The target is YybR, a putative helix-turn-helix transcriptional regulator from bacteria. Its site is a largely helical surface with adjoining loops, and the binder is an antibody Fv.

Target sequence: MDDNLSLFGKCPVTTAQKVISGKWAIVIFYNLYSGTKRFGELQKLIPGITQAMLTSQLRSLEGYGLINRVVYPEVPPKVEYSLTEIGNKFIPVLKSLENWGSEYISYIKSEKK

Starting design: VH: DVQLQESGPGLVKPSQSLSLTCSVTGYSVTDLVFLNWIRQFPGNKLEWMGYIVYSGYTKYNPSLKNRVSITRDTSKNQFFLKLNSVTAEDTARYYCTRNYLFSVYWGQGTLVTVSA VL: DIVMTQSQKFMSTSVGDRVSITCKASQNVNLQVAWYQQKPGQSPKLLIYSTAYRNTGVPDRFTGSGSGTDFTLTINNMKSEDLADYFCQQIYSSPYTFGAGTKLELK

All structures and outcomes here are computed rather than measured, so treat them as plausible guesses. H: and L: mark the binder's heavy and light chains, and unprefixed residues belong to the target. Numbering runs sequentially along each chain. Each round mutates the incumbent, the best design so far, and only improvements carry forward.

## Round 1: both chains

The mutations are histidine in place of H:Lys59, tryptophan in place of H:Phe102, threonine in place of L:Leu31 and asparagine in place of L:Gln32. Predicted binding is unchanged.

The H:Lys59 salt bridge to Glu41 disappears, as do the L:Gln32 hydrogen bonds to the Leu32 and Tyr33 backbone, and L:Thr31 only grazes Asn88. In CDR-H3, the tryptophan trades Tyr33 for Glu98. New contacts elsewhere, with Tyr30 and Lys95, may offset the losses.

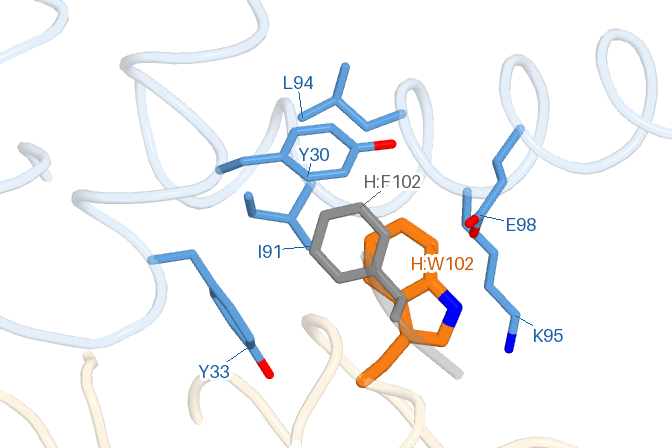
Tryptophan (orange) in place of H:Phe102 (gray), with target residues including Tyr33, Ile91, Leu94 and Lys95 in blue. Only one of the repeated predictions is pictured each time, with dashes for its possible hydrogen bonds; the text goes by what most predictions agree on, which may be fewer bonds.

## Round 2: H:Val53

Threonine in place of H:Val53 is predicted to be tolerated. This CDR-H2 valine rests against Leu45, whereas the similarly sized but more polar threonine only brushes it, at no evident cost.

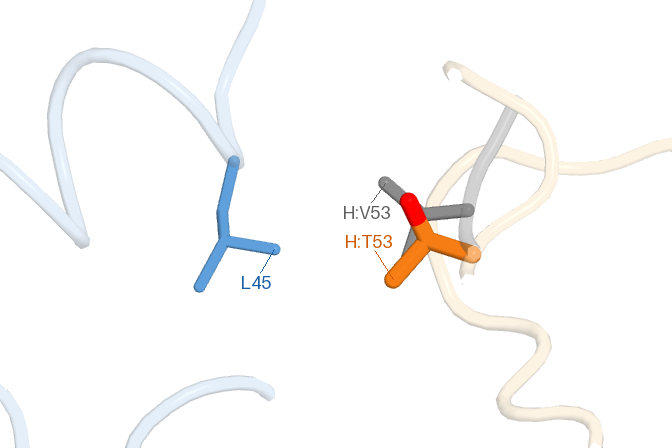
Threonine in place of H:Val53, beside Leu45.

## Round 3: H:Phe34

With tyrosine in place of H:Phe34, predicted binding is improved, giving a new incumbent. The CDR-H1 ring still lies against Tyr30, Ser34 and Leu45, and the residue now hydrogen-bonds to Asn31. The added hydroxyl probably helps by finding a polar partner without sacrificing aromatic packing.

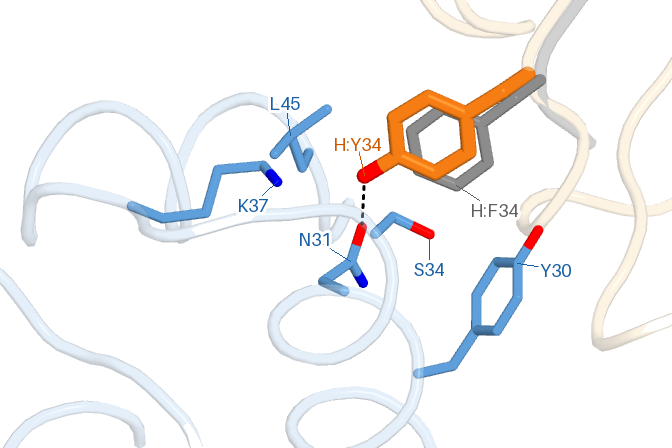
Tyrosine in place of H:Phe34, among Tyr30, Asn31, Ser34 and Leu45.

## Round 4: H:Ser55

Threonine in place of H:Ser55 leaves predicted binding unchanged. The CDR-H2 hydrogen bond to the Lys44 backbone survives, and the larger residue reaches Leu45 and Pro47. Meanwhile H:Leu101 loses its backbone hydrogen bond to Tyr30, perhaps cancelling the gain.

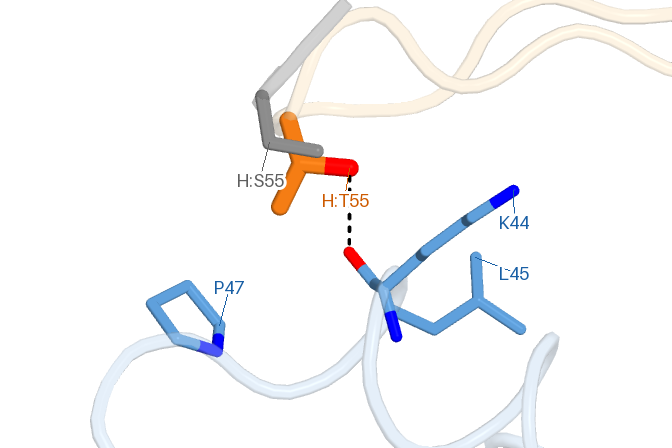
Threonine in place of H:Ser55, with Lys44, Leu45 and Pro47.

## Round 5: L:Tyr96

Lysine in place of L:Tyr96 is predicted to be tolerated. The CDR-L3 tyrosine hydrogen-bonds to the Ser34 backbone and touches Gly35, while lysine hardly reaches Ser34. Those interactions therefore seem dispensable.

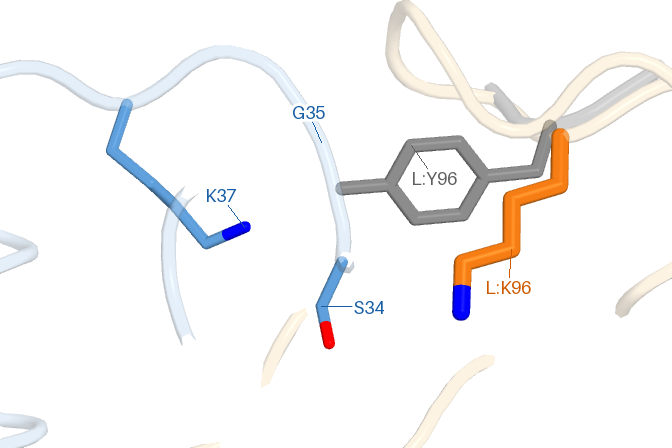
Lysine in place of L:Tyr96, near Ser34, Gly35 and Lys37.

## Round 6: L:Thr51

Alanine in place of L:Thr51 is predicted to be advantageous and joins the incumbent. Neither residue at this CDR-L2 position keeps contact with the target, so direct interactions do not explain the gain. L:Asn30 acquires a hydrogen bond to Asn88, which might reflect an adjustment of the neighbouring loop.

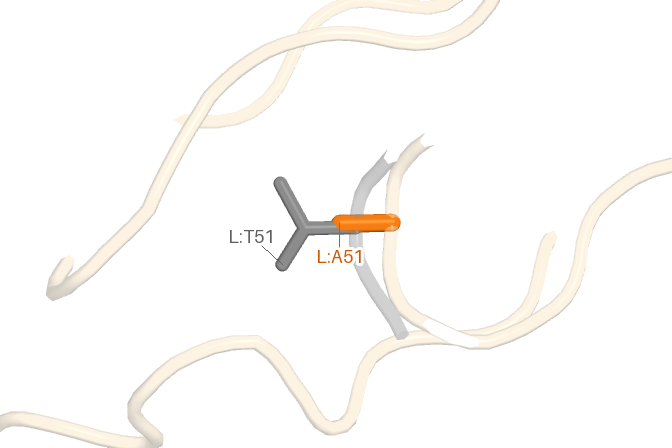
Alanine in place of L:Thr51, with no target residue close enough to show.

## Round 7: both chains

This round combines phenylalanine in place of H:Tyr34, methionine in place of H:Tyr57, threonine in place of H:Leu101 and valine in place of L:Ile91. Predicted binding is greatly reduced.

Phenylalanine gives up the Asn31 hydrogen bond, and methionine the one to Glu41. H:Thr101 loses the leucine's hold on Tyr30 and Glu98, and the shorter L:Val91 only skims Tyr33. Reversing round 3 probably contributes, but the shares cannot be separated.

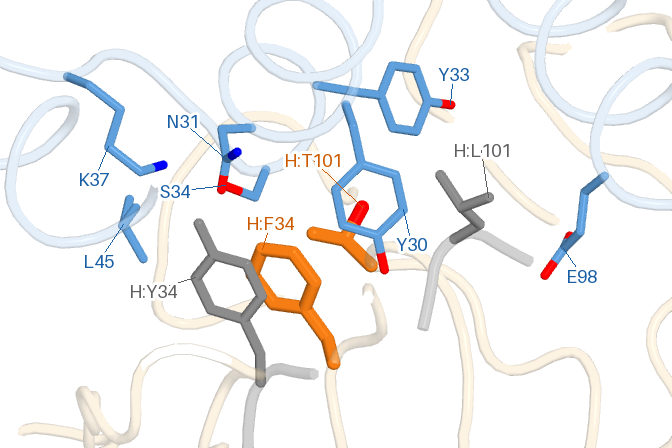
Phenylalanine in place of H:Tyr34 and threonine in place of H:Leu101, with Tyr30, Asn31, Leu45 and Glu98.

## Round 8: L:Ser93

With asparagine in place of L:Ser93, predicted binding stays level. The serine has no lasting target contact, while the longer amide hydrogen-bonds to Thr36 from CDR-L3. Such a bond may merely repay the cost of displacing water.

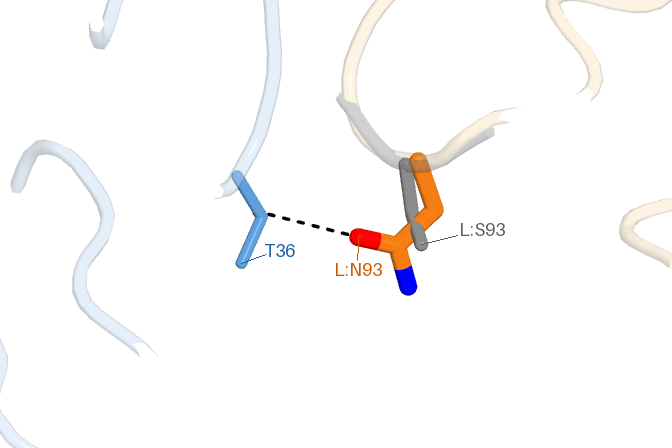
Asparagine in place of L:Ser93, next to Thr36.

## Round 9: both chains

Tryptophan goes in place of each of H:Tyr57, H:Phe102 and L:Ser50, and glycine in place of L:Asn30. The combination is predicted to be severely damaging.

H:Trp57 preserves the packing but not the Glu41 hydrogen bond, and H:Trp102 loses Tyr33 and Ile91. Glycine forfeits the bonds to Asn88 and the Leu83 backbone. L:Trp50 gains contacts, including Tyr33 and Ile91, and may compete with H:Trp102 for that surface, though no mutation is isolated.

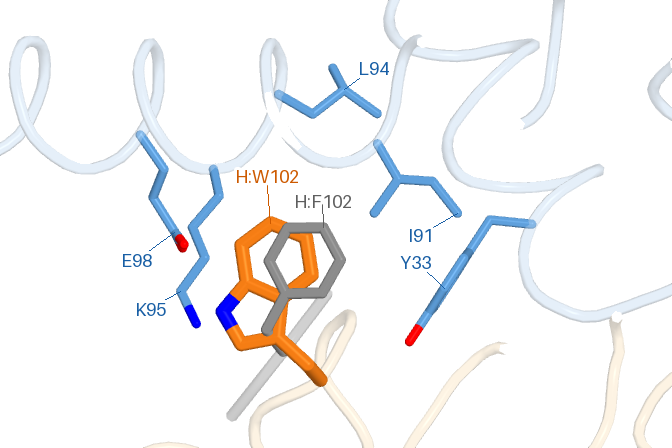
Tryptophan in place of H:Phe102, with Tyr33, Ile91, Leu94, Lys95 and Glu98.

## Round 10: L:Tyr92

Leucine in place of L:Tyr92 is predicted to be neutral. The contact with Ser82 goes, but the hydrogen bonds to Thr36 remain. They come from the CDR-L3 backbone, which probably explains why the ring is replaceable.

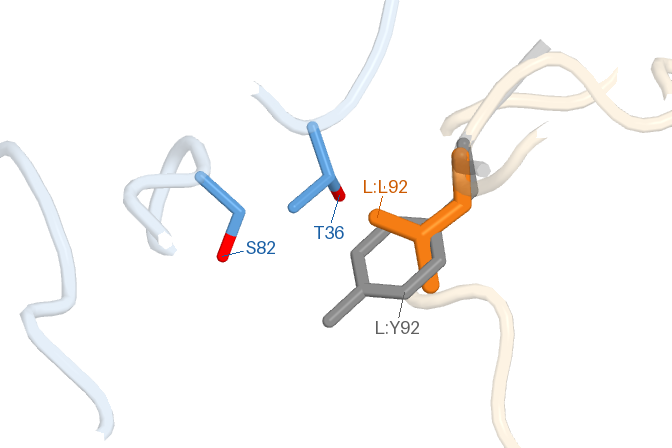
Leucine in place of L:Tyr92, with Thr36 and Ser82.

## Round 11: L:Gln32

Leucine in place of L:Gln32 sharply reduces predicted binding. The CDR-L1 glutamine hydrogen-bonds to the backbone of Leu32 and Tyr33, whereas leucine simply leans on Tyr33. Bonds from H:Asn99 to Tyr30 and from L:Asn30 to Asn88 also vanish.

Asparagine lost the glutamine's bonds too, within the tolerated combination of round 1. The penalty may therefore come partly from setting a nonpolar group against polar backbone and unsettling its neighbours.

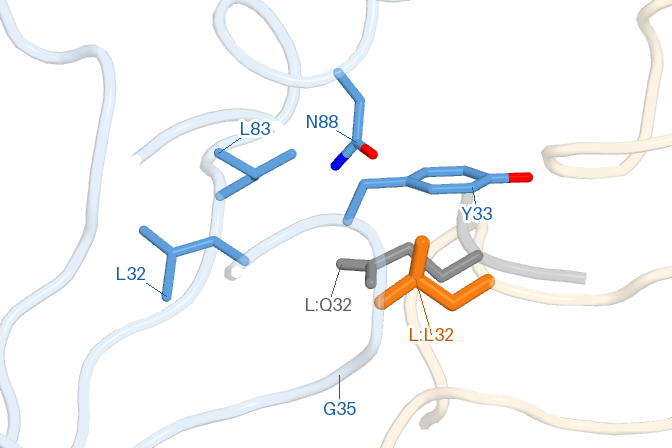
Leucine in place of L:Gln32, near Leu32, Tyr33 and Asn88.

## Round 12: H:Tyr57

Arginine in place of H:Tyr57 is predicted to be damaging. The CDR-H2 tyrosine hydrogen-bonds to Glu41 and lies across Glu41, Lys44 and Leu45. Arginine retains only Lys44, bringing positive charges together, and H:Ser55 loses its bond to that residue's backbone. Repulsion and the missing Glu41 bond probably both matter.

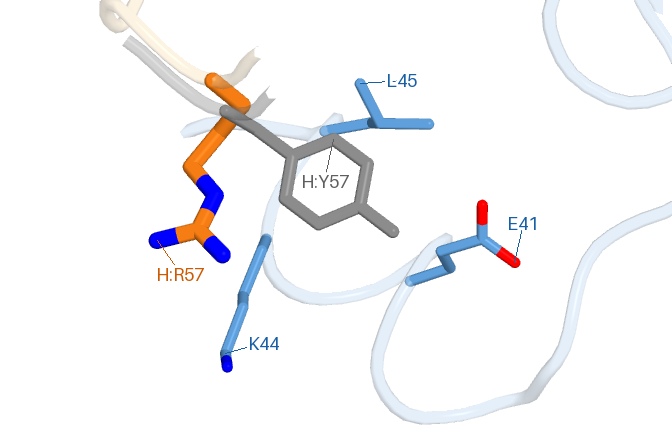
Arginine in place of H:Tyr57, with Glu41, Lys44 and Leu45.

## Round 13: both chains

The mutations are valine in place of H:Asp31, lysine in place of L:Leu31, tryptophan in place of L:Gln32 and tyrosine in place of L:Ile91. Together they reduce predicted binding by a wide margin.

The first two lose touch with Pro47 and Asn88, respectively. Tryptophan keeps a backbone partner in Tyr33 but not Leu32, and L:Tyr91 contacts Ser34 instead of Tyr33. L:Asn30 also loses its hydrogen bonds. The larger rings may crowd this region, although the cause is not isolated.

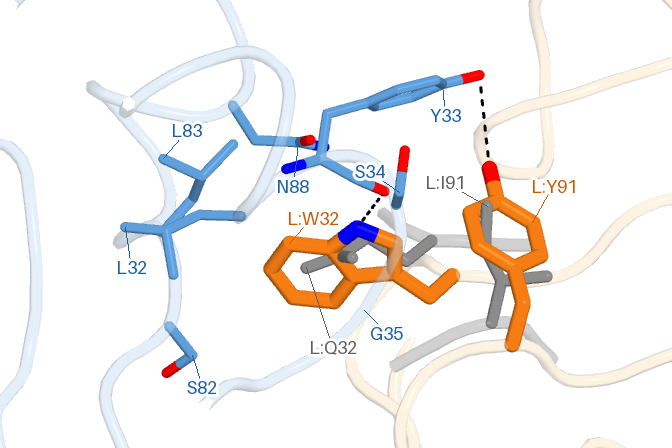
Tryptophan in place of L:Gln32 and tyrosine in place of L:Ile91, with Leu32, Tyr33, Ser34 and Leu83.

## Round 14: both chains

This round combines aspartate in place of H:Leu35, threonine in place of H:Val53, leucine in place of H:Asn99 and histidine in place of L:Ser94. Predicted binding is improved, and all four enter the incumbent.

In CDR-H3, H:Leu99 keeps its backbone hydrogen bond to Tyr30 and adds packing against Tyr30 and Tyr33, whose rings suit a hydrophobic partner. L:His94 reaches Lys37, H:Thr53 still meets Leu45, and H:Asp35, like the leucine, has no stable target contact.

Elsewhere, H:Tyr34 gains a backbone hydrogen bond to Tyr30, H:Tyr54 bonds to Asn31 and the Leu45 backbone, and H:Leu101 releases Tyr30. No single mutation can be credited.

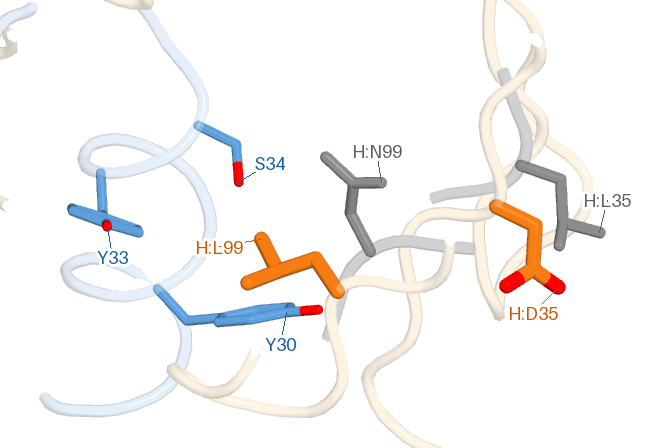
Leucine in place of H:Asn99 and aspartate in place of H:Leu35, with Tyr30, Tyr33 and Ser34.

## Round 15: H:Tyr51

Leucine in place of H:Tyr51 is predicted to be tolerated. The CDR-H2 tyrosine makes only glancing contact with Lys37, so there is apparently little to lose when leucine drops it. H:Tyr54 packing against Leu45 and the L:Ile91 backbone bond to Gly35 also lapse.

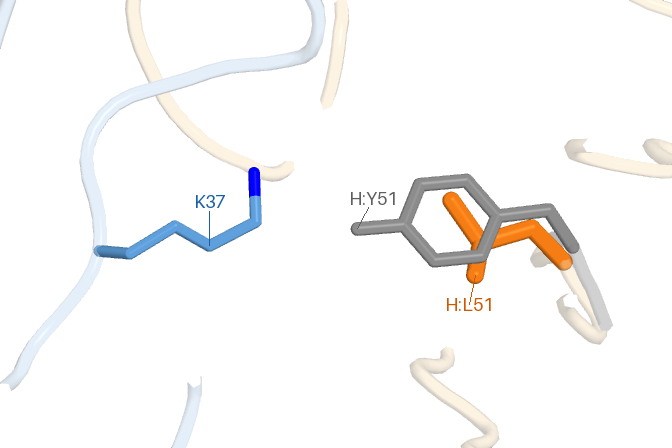
Leucine in place of H:Tyr51, shown with Lys37.

## The resulting design

The best design is the incumbent from round 14, which also carries the mutations of rounds 3 and 6. Its predicted binding is greatly improved over the start, and its interface is modelled with confidence.

Final sequence: VH: DVQLQESGPGLVKPSQSLSLTCSVTGYSVTDLVYDNWIRQFPGNKLEWMGYITYSGYTKYNPSLKNRVSITRDTSKNQFFLKLNSVTAEDTARYYCTRLYLFSVYWGQGTLVTVSA VL: DIVMTQSQKFMSTSVGDRVSITCKASQNVNLQVAWYQQKPGQSPKLLIYSAAYRNTGVPDRFTGSGSGTDFTLTINNMKSEDLADYFCQQIYSHPYTFGAGTKLELK

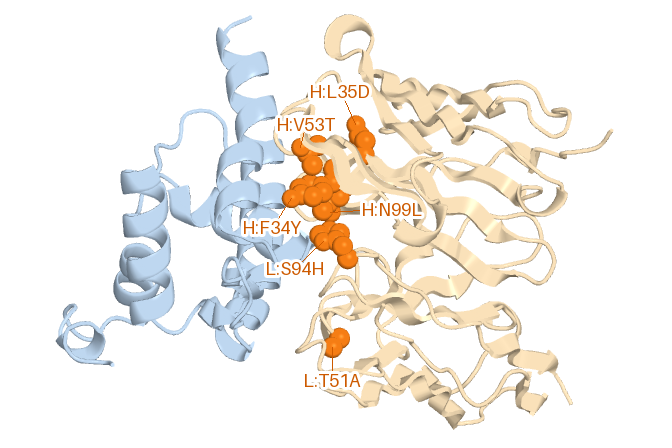
The whole final complex, with the target pale blue, the binder pale orange and side chains that differ from the start as orange spheres.

## What YybR wants from a binder

The predictions favor side chains that combine packing with a well-placed hydrogen bond. Single mutations support H:Tyr34 facing Asn31, H:Tyr57 facing Glu41, and the polar amide of L:Gln32 facing the Leu32 and Tyr33 backbone.

The favored design also covers Tyr30, Tyr33, Ile91 and Leu94 with the hydrophobic group of H:Leu99, H:Phe102 and L:Ile91, while L:Asn30 bonds to Asn88 and the Leu83 backbone. Support for these rests on modelled contacts and combined mutations. Away from direct contact, alanine is preferred to threonine at L:51.

The predictions disfavor positive charge at H:57 beside Lys44, leucine at L:32 and, less certainly, several enlarged rings around Tyr33. They leave room for the substitutions tried at H:51, H:53, H:55, L:92, L:93 and L:96, where gaining or losing a contact makes little difference to predicted binding.